Editing a nanobody against a PqqD family protein

The target is a PqqD family protein from Methylibium sp.: MSITIRRDDSLMVREVDGELVVLDTSSNLVHQFNRTAALIWRLCAAASPPEAMADALVEAFDVERQTALRDVAETMAKLRSLNLLADAS

The starting nanobody, numbered sequentially along its chain: QVQLVESGGGLVQAGGSLRLSCAASGSIDDIILTGWYRQAPGKQRELVAAIFSRGRTFYADSVKGRFTLSRDNAKNTVYLQMNSLKPEDTAVYYCNVLTDRDYWGQGTQVTVSS

This is the structural model for those sequences.
């Protein structure tokens, strides 16, 4: 099962210096994602699996893979709690 | 404008091989990954294989040991060698280059008959 970023017209996304600012107009909330979470966001939007997200973090930030997997899990849980995810089915 | 062009798809019998190519029409800066996704009718798009900027690779479990991704930087081209093909590999295969934005090819059909 693929999970991706919610694709309705309510999300406005802007990248600044590798970070993301996301305006959710359905809730009037603004979210800011640091460079790590921003990278996870981009791979999630392409429907990449968590293992590929972790590999991207290892490549970009020279972190241990187990640490990257933990960061992916935490970030995905955060995105879910903010109602920013959807099934890609 | 940079365009991605896929080639190499087609019809093949199970057990056979195909080699897909994805050529970029120009330079793309700050690449995070280059890879191949596939989508069969009625199914979700899935990442099949990717190569990251420093050369780490990712393969979906369903293709490990059968598919090999390689990159020719001089030609701005990535290849997907697909061996031991199964009917379950039937899909449209899309080339993707991920930067601060996505570049996608138009797709190439791969059909594996039993």
């Amino acid at each position: 099962m693929s999970i991706t970023i919610r694709r309705d017209d309510s999300l406005m996304v802007r990248e600044v210096d590798g970070e993301l600012v996301v305006l959710d107009t359905s809730s009037n909330l603004v979210h800011q994602f640091n460079r790590t979470a921003a990278l996870i966001w981009r791979l999630c939007a392409a429907a990449s699996p968590p293992e590929a997200m972790a590999d991207a973090l290892v490549e970009a930030f020279d972190v241990e893979r187990q640490t990257a997997l933990r960061d992916v899990a935490e970030t995905m849980a955060k995105l879910r709690s903010l109602n920013l995810l959807a099934d890609a089915s | 404008q940079v365009q991605l062009v896929e080639s190499g798809g087609g019809l093949v019998q199970a057990g056979g091989s195909l080699r897909l190519s994805c050529a970029a029409s120009g330079s793309i800066d700050d690449i995070i990954l280059t890879g191949w996704y596939r989508q069969a009718p009625g199914k979700q798009r899935e990442l099949v294989a990717a190569i990251f900027s420093r050369g780490r690779t990712f393969y979906a479990d369903s293709v490990k040991g059968r598919f090999t991704l390689s990159r020719d930087n001089a030609k701005n081209t990535v290849y997907l060698q697909m061996n031991s093909l199964k009917p379950e590999d039937t899909a449209v295969y899309y080339c993707n280059v991920l930067t601060d934005r996505d570049y996608w090819g138009q797709g190439t059909q791969v059909t594996v008959s039993s």

Every structure and binding outcome here is a computational estimate, and none has been measured.

Problem: The binder's L33, in CDR1, only grazes the target's L43. Which way does L33F move predicted binding?

Solution: Predicted binding improves, and L33F enters the working design. F33 rests against the target's L43, probably because the larger ring spans a gap that leucine leaves open. Nearby, the binder's I32 gains contact with the target's A56 and A60.

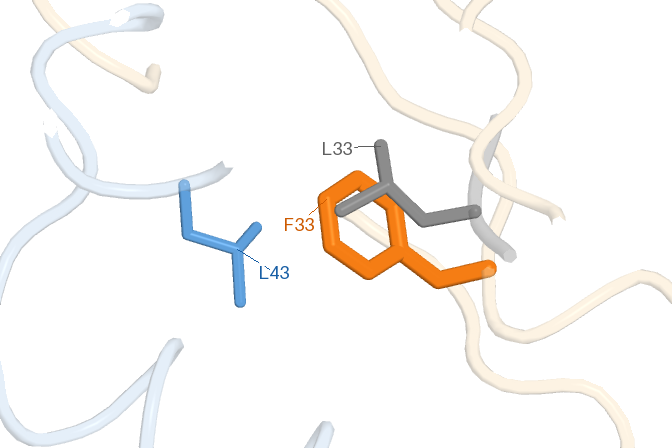
L33F beside target L43, with the old side chain gray, the new one orange and the target blue. Each close-up shows one of several predicted models, with close polar atoms joined by dashes; a bond that most other predictions lack is treated as absent in the text.

Problem: The binder's R56, in CDR2, forms a salt bridge with the target's D55 but also lies near the target's positive R65. Does R56H tighten or loosen the modelled complex?

Solution: It loosens the modelled complex, so R56 stays. Histidine still touches D55 and hydrogen bonds to it, but is mostly uncharged. The salt bridge seems to be worth more than any relief from repulsion.

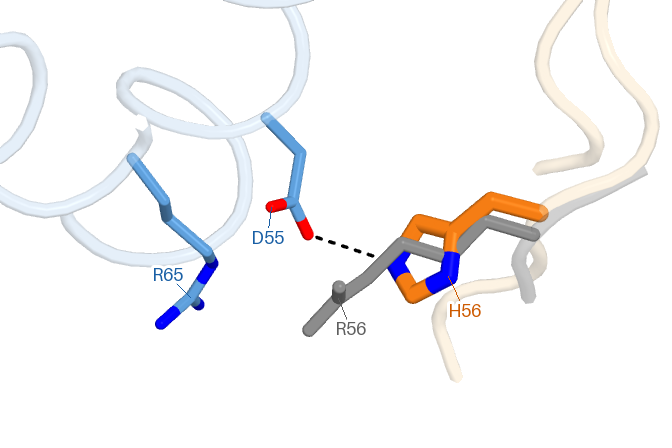
R56H with target D55 and R65.

Problem: The binder's S53, in CDR2, hydrogen bonds to the target's E59 through both backbone and side chain. How does S53D affect the computed favourability of binding?

Solution: Computed favourability goes down, and the edit is dropped. The backbone bond survives, but aspartate puts a negative charge beside E59, and the two probably repel.

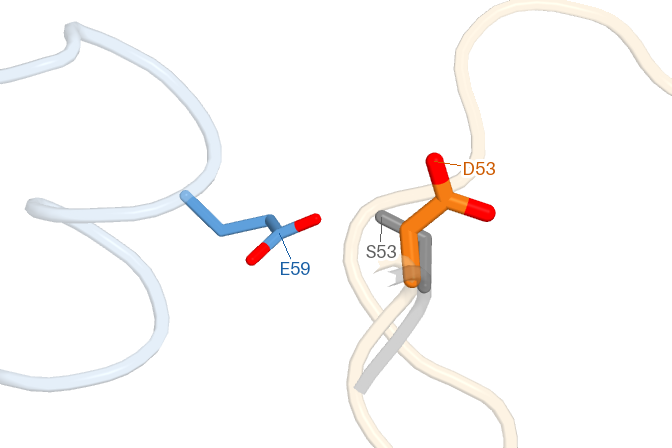
S53D with target E59.

Problem: The binder's F52, in CDR2, lies against the target's D55, A56 and E59. In CDR3, L98 meets the target's L39 and L43, while D100 brushes its R42. If we make F52Q/L98R/D100N, do we lose affinity?

Solution: Yes, predicted affinity falls sharply, and none of the edits is kept. The model cannot place this variant reliably. Making two hydrophobic contact residues polar is a plausible cause, though this step cannot assign blame to any single edit.

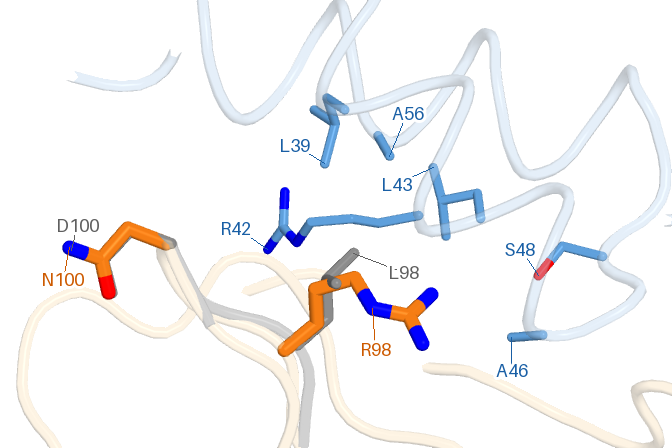
L98R and D100N overlaid on the earlier pose, with target L39, R42, L43, A46, S48 and A56.

Problem: The binder's L98 covers L39 and L43 on a target helix. Would L98P be worth keeping?

Solution: No, predicted binding declines steeply, and no trustworthy arrangement of the complex emerges. Proline has less reach than leucine and restricts the backbone, so it may both uncover the patch and distort CDR3.

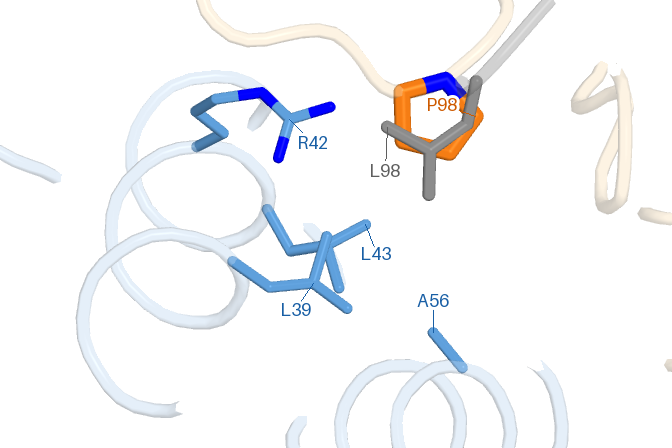
L98P overlaid on the earlier pose, with target L39, R42, L43 and A56.

Problem: The binder's F58, in CDR2, sits against P49 in a target loop. In which direction does F58V shift binding?

Solution: Predicted binding deteriorates greatly, so F58 remains. The variant's position on the target is uncertain. Aromatic rings stack well on proline, and short, branched valine is probably a poor substitute here.

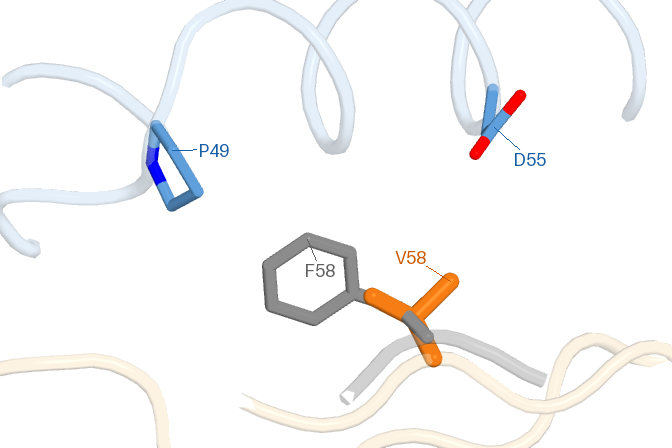
F58V with target P49 and D55.

Problem: The working design still has L98 against the target's L39 and L43. Does L98Y make the complex tighter or looser?

Solution: The modelled complex becomes much looser, and leucine stays. With no dependable structure to inspect, we can only infer that tyrosine's rigid ring and polar hydroxyl fit badly in a space that suits leucine.

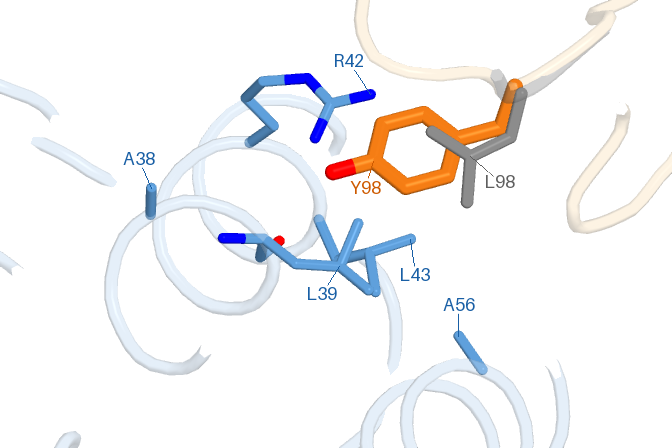
L98Y overlaid on the earlier pose, with target A38, L39, R42, L43 and A56.

Problem: The binder's D100 makes only glancing contact with the target's R42. What does D100G do to the favourability of binding?

Solution: Computed favourability drops, so the edit is set aside. G100 makes a backbone hydrogen bond to R42, and the contacts do not explain the decline. Extra flexibility in CDR3 is one possibility.

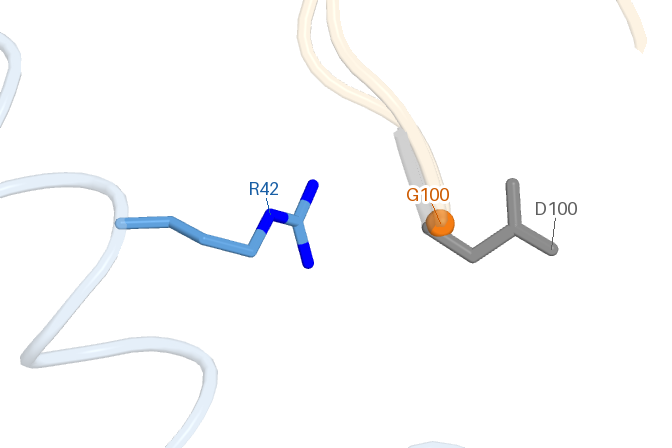
D100G with target R42.

Problem: The binder's R54, in CDR2, leans on the target's E59, bonds to it through the backbone and forms a salt bridge with the target's D62. Does R54Y cost us affinity?

Solution: Yes, predicted affinity falls a long way, and R54 is retained. The model finds no convincing placement. Tyrosine cannot form the salt bridge, but the trouble may instead be fitting a bulky ring into this polar turn.

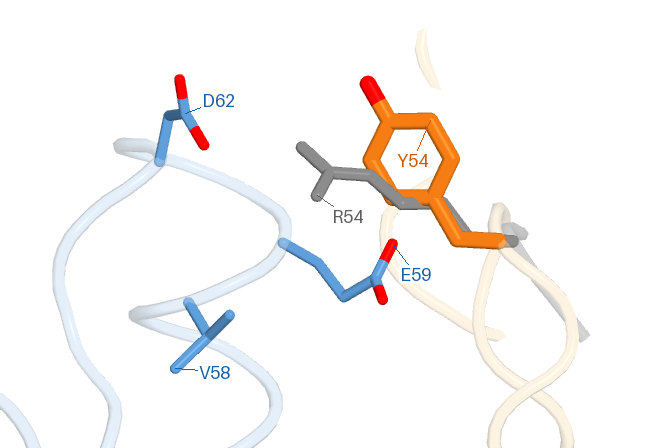
R54Y with target V58, E59 and D62.

Problem: The binder's I32, in CDR1, nestles among the target's L39, A56, E59 and A60. Is I32N worth adopting?

Solution: No, predicted binding is far weaker, and how the chains would meet becomes unclear. Asparagine is similar in size but polar, and its amide would probably shed water without finding good partners on this largely hydrophobic surface.

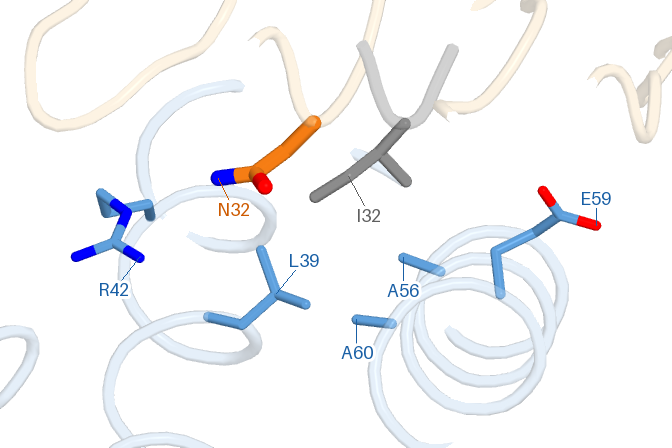
I32N with target L39, R42, A56, E59 and A60.

Problem: The binder's F52 lies along a target helix, touching A56 and the acidic D55 and E59. Which way does binding go with F52R?

Solution: Predicted binding deteriorates severely, and the edit is discarded. No reliable complex is found. Although the neighbouring acids could attract arginine, this spot appears to need a flat ring over the target's small A56.

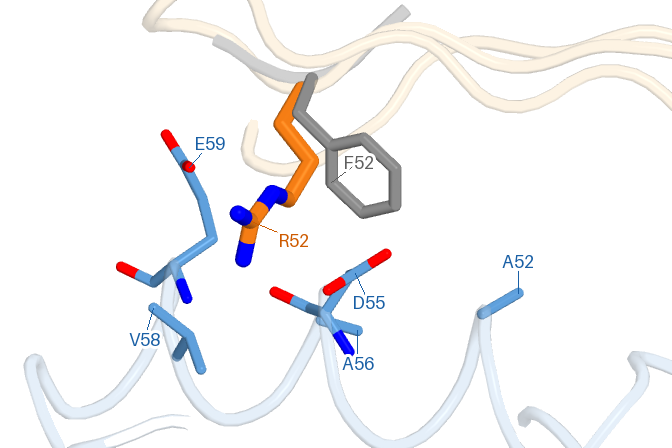
F52R overlaid on the earlier pose, with target A52, D55, A56, V58 and E59.

Problem: The binder's F52 therefore still contacts the target's D55, A56 and E59. Does F52Y tighten or loosen the complex?

Solution: It tightens the modelled complex and joins the working design. Y52 preserves those contacts and adds a hydrogen bond to the backbone of the target's A52. The hydroxyl likely anchors a ring that already fits.

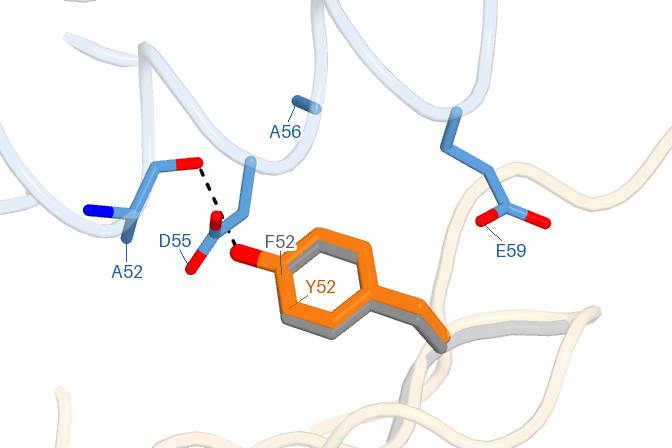
F52Y with target A52, D55, A56 and E59.

Problem: In this working design, D100 makes a backbone hydrogen bond to the target's R42. How does the favourability of binding respond to D100F?

Solution: Computed favourability goes up, and F100 is carried forward. Its backbone bond remains while the ring reaches the target's G18, R35 and F61. Burying this extra surface apparently outweighs the loss of a backbone bond from the binder's T99 to the target's R42.

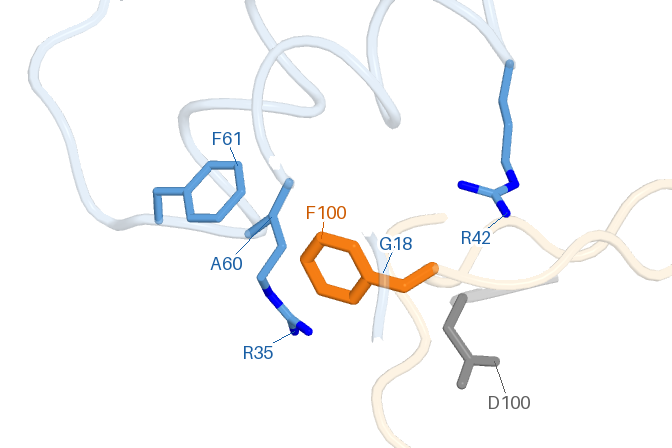
D100F with target G18, R35, R42, A60 and F61.

Problem: The binder's S53 hydrogen bonds to the target's E59, R54 forms salt bridges with the target's E59 and D62, and F58 touches the target's P49 and E51. Do we lose affinity with S53R/R54S/F58M?

Solution: No, predicted affinity is about the same, and the working design stands. R53 hydrogen bonds to the backbone of E59, and S54 bonds to E59 through backbone and side chain. M58 has no stable contact, and the binder's Y52 loses its hydrogen bond. Gains and losses may cancel.

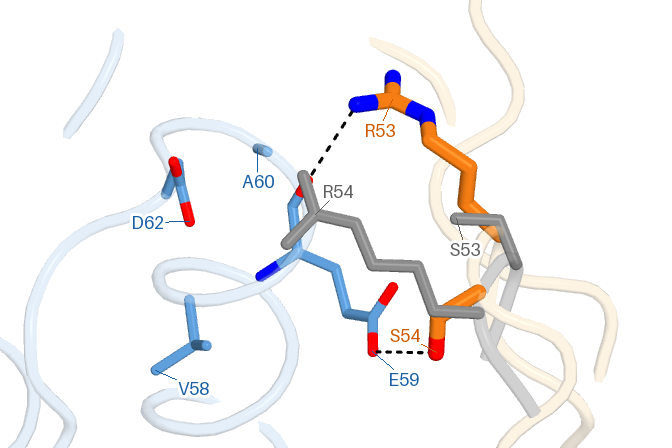
S53R and R54S with target V58, E59, A60 and D62.

Problem: The binder's S53 and R54 again engage the target's E59, with R54 also reaching D62, while T99 in CDR3 skims the target's L39 and R42. Would S53R/R54S/T99N be worth keeping?

Solution: Yes, predicted binding improves, and all three edits enter the working design. R53 and S54 both hydrogen bond to E59. N99 has no lasting contact, but the binder's F100 now touches the target's L39. Keeping the binder's F58 may explain the contrast with the previous step, though T99N could also matter, and no edit is tested alone.

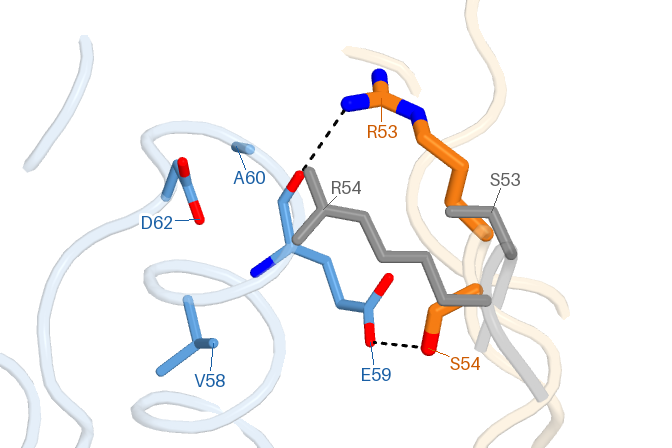
S53R and R54S beside target V58, E59, A60 and D62.

Problem: The binder's Y52 covers the target's D55, A56 and E59 and hydrogen bonds to the backbone of its A52. With the neighbouring residues now changed, which way does Y52F move binding?

Solution: Predicted binding deteriorates, so tyrosine stays. Phenylalanine touches the same helix residues but lacks the hydrogen bond, which supports the idea that the hydroxyl itself contributes.

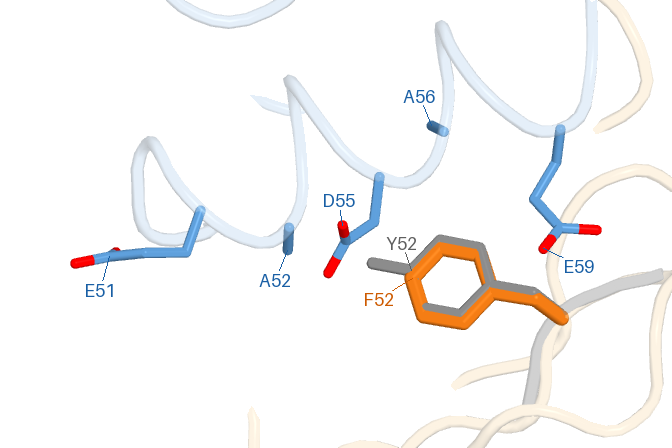
Y52F with target E51, A52, D55, A56 and E59.

Problem: The binder's S54 hydrogen bonds to the target's E59, R56 forms salt bridges with the target's D55 and E59, and D102 in CDR3 rests on the target's R42. Does S54Y/R56Q/D102M tighten or loosen the complex?

Solution: It loosens the modelled complex greatly, and the edits are rejected. Y54 hardly reaches E59 and Q56 offers only a hydrogen bond to D55, although M102 touches both R42 and A46 on the target. A weaker hold on the acidic helix is the likely cause, in line with R54Y and R56H, but the three effects cannot be separated.

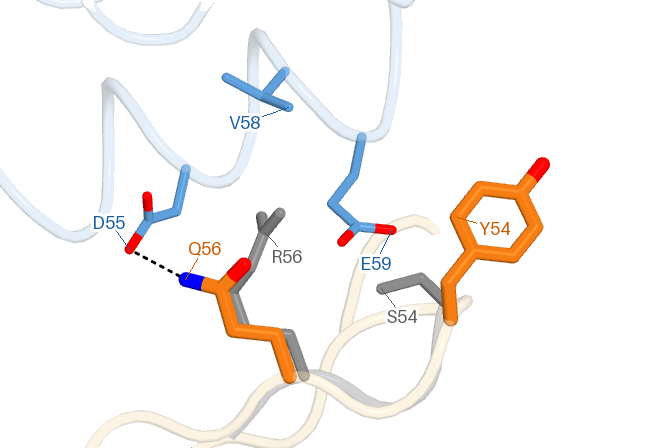
S54Y and R56Q with target D55, V58 and E59.

The best design overall carries L33F/F52Y/S53R/R54S/T99N/D100F and is predicted to bind far better than the start, with a confidently modelled interface: QVQLVESGGGLVQAGGSLRLSCAASGSIDDIIFTGWYRQAPGKQRELVAAIYRSGRTFYADSVKGRFTLSRDNAKNTVYLQMNSLKPEDTAVYYCNVLNFRDYWGQGTQVTVSS

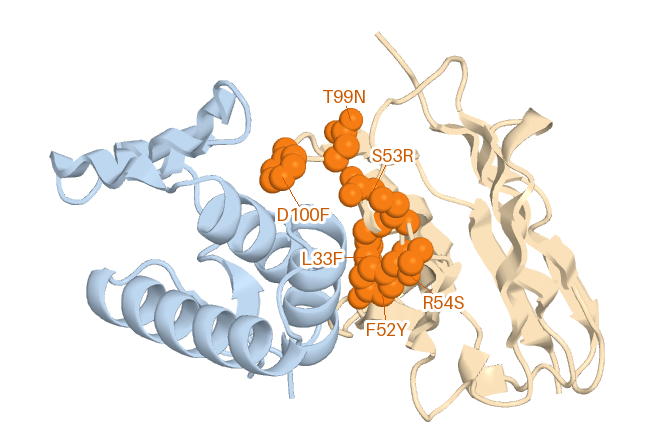
The final complex, with the target pale blue, the binder pale orange and side chains that differ from the start as orange spheres.

The predictions favour a binder that covers the target's hydrophobic helix faces with well-fitted nonpolar side chains. The binder's I32 sits among the target's L39, A56 and A60, and L98 lies over the target's L39, R42 and L43. Aromatic rings extend this core, with F33 on the target's L43, F58 on its P49, and F100 reaching its G18, R35 and F61.

Along the target's acidic helix, the predictions favour tyrosine at binder position 52 for its ring and hydroxyl, hydrogen bonds from positions 53 and 54 to the target's E59, and arginine at 56 to pair with the target's D55 and E59. They argue against a negative charge at binder position 53, tyrosine at 54, valine at 58 and glycine at 100. In the core, they favour avoiding asparagine at 32, loss of the ring at 52, and proline or tyrosine at 98.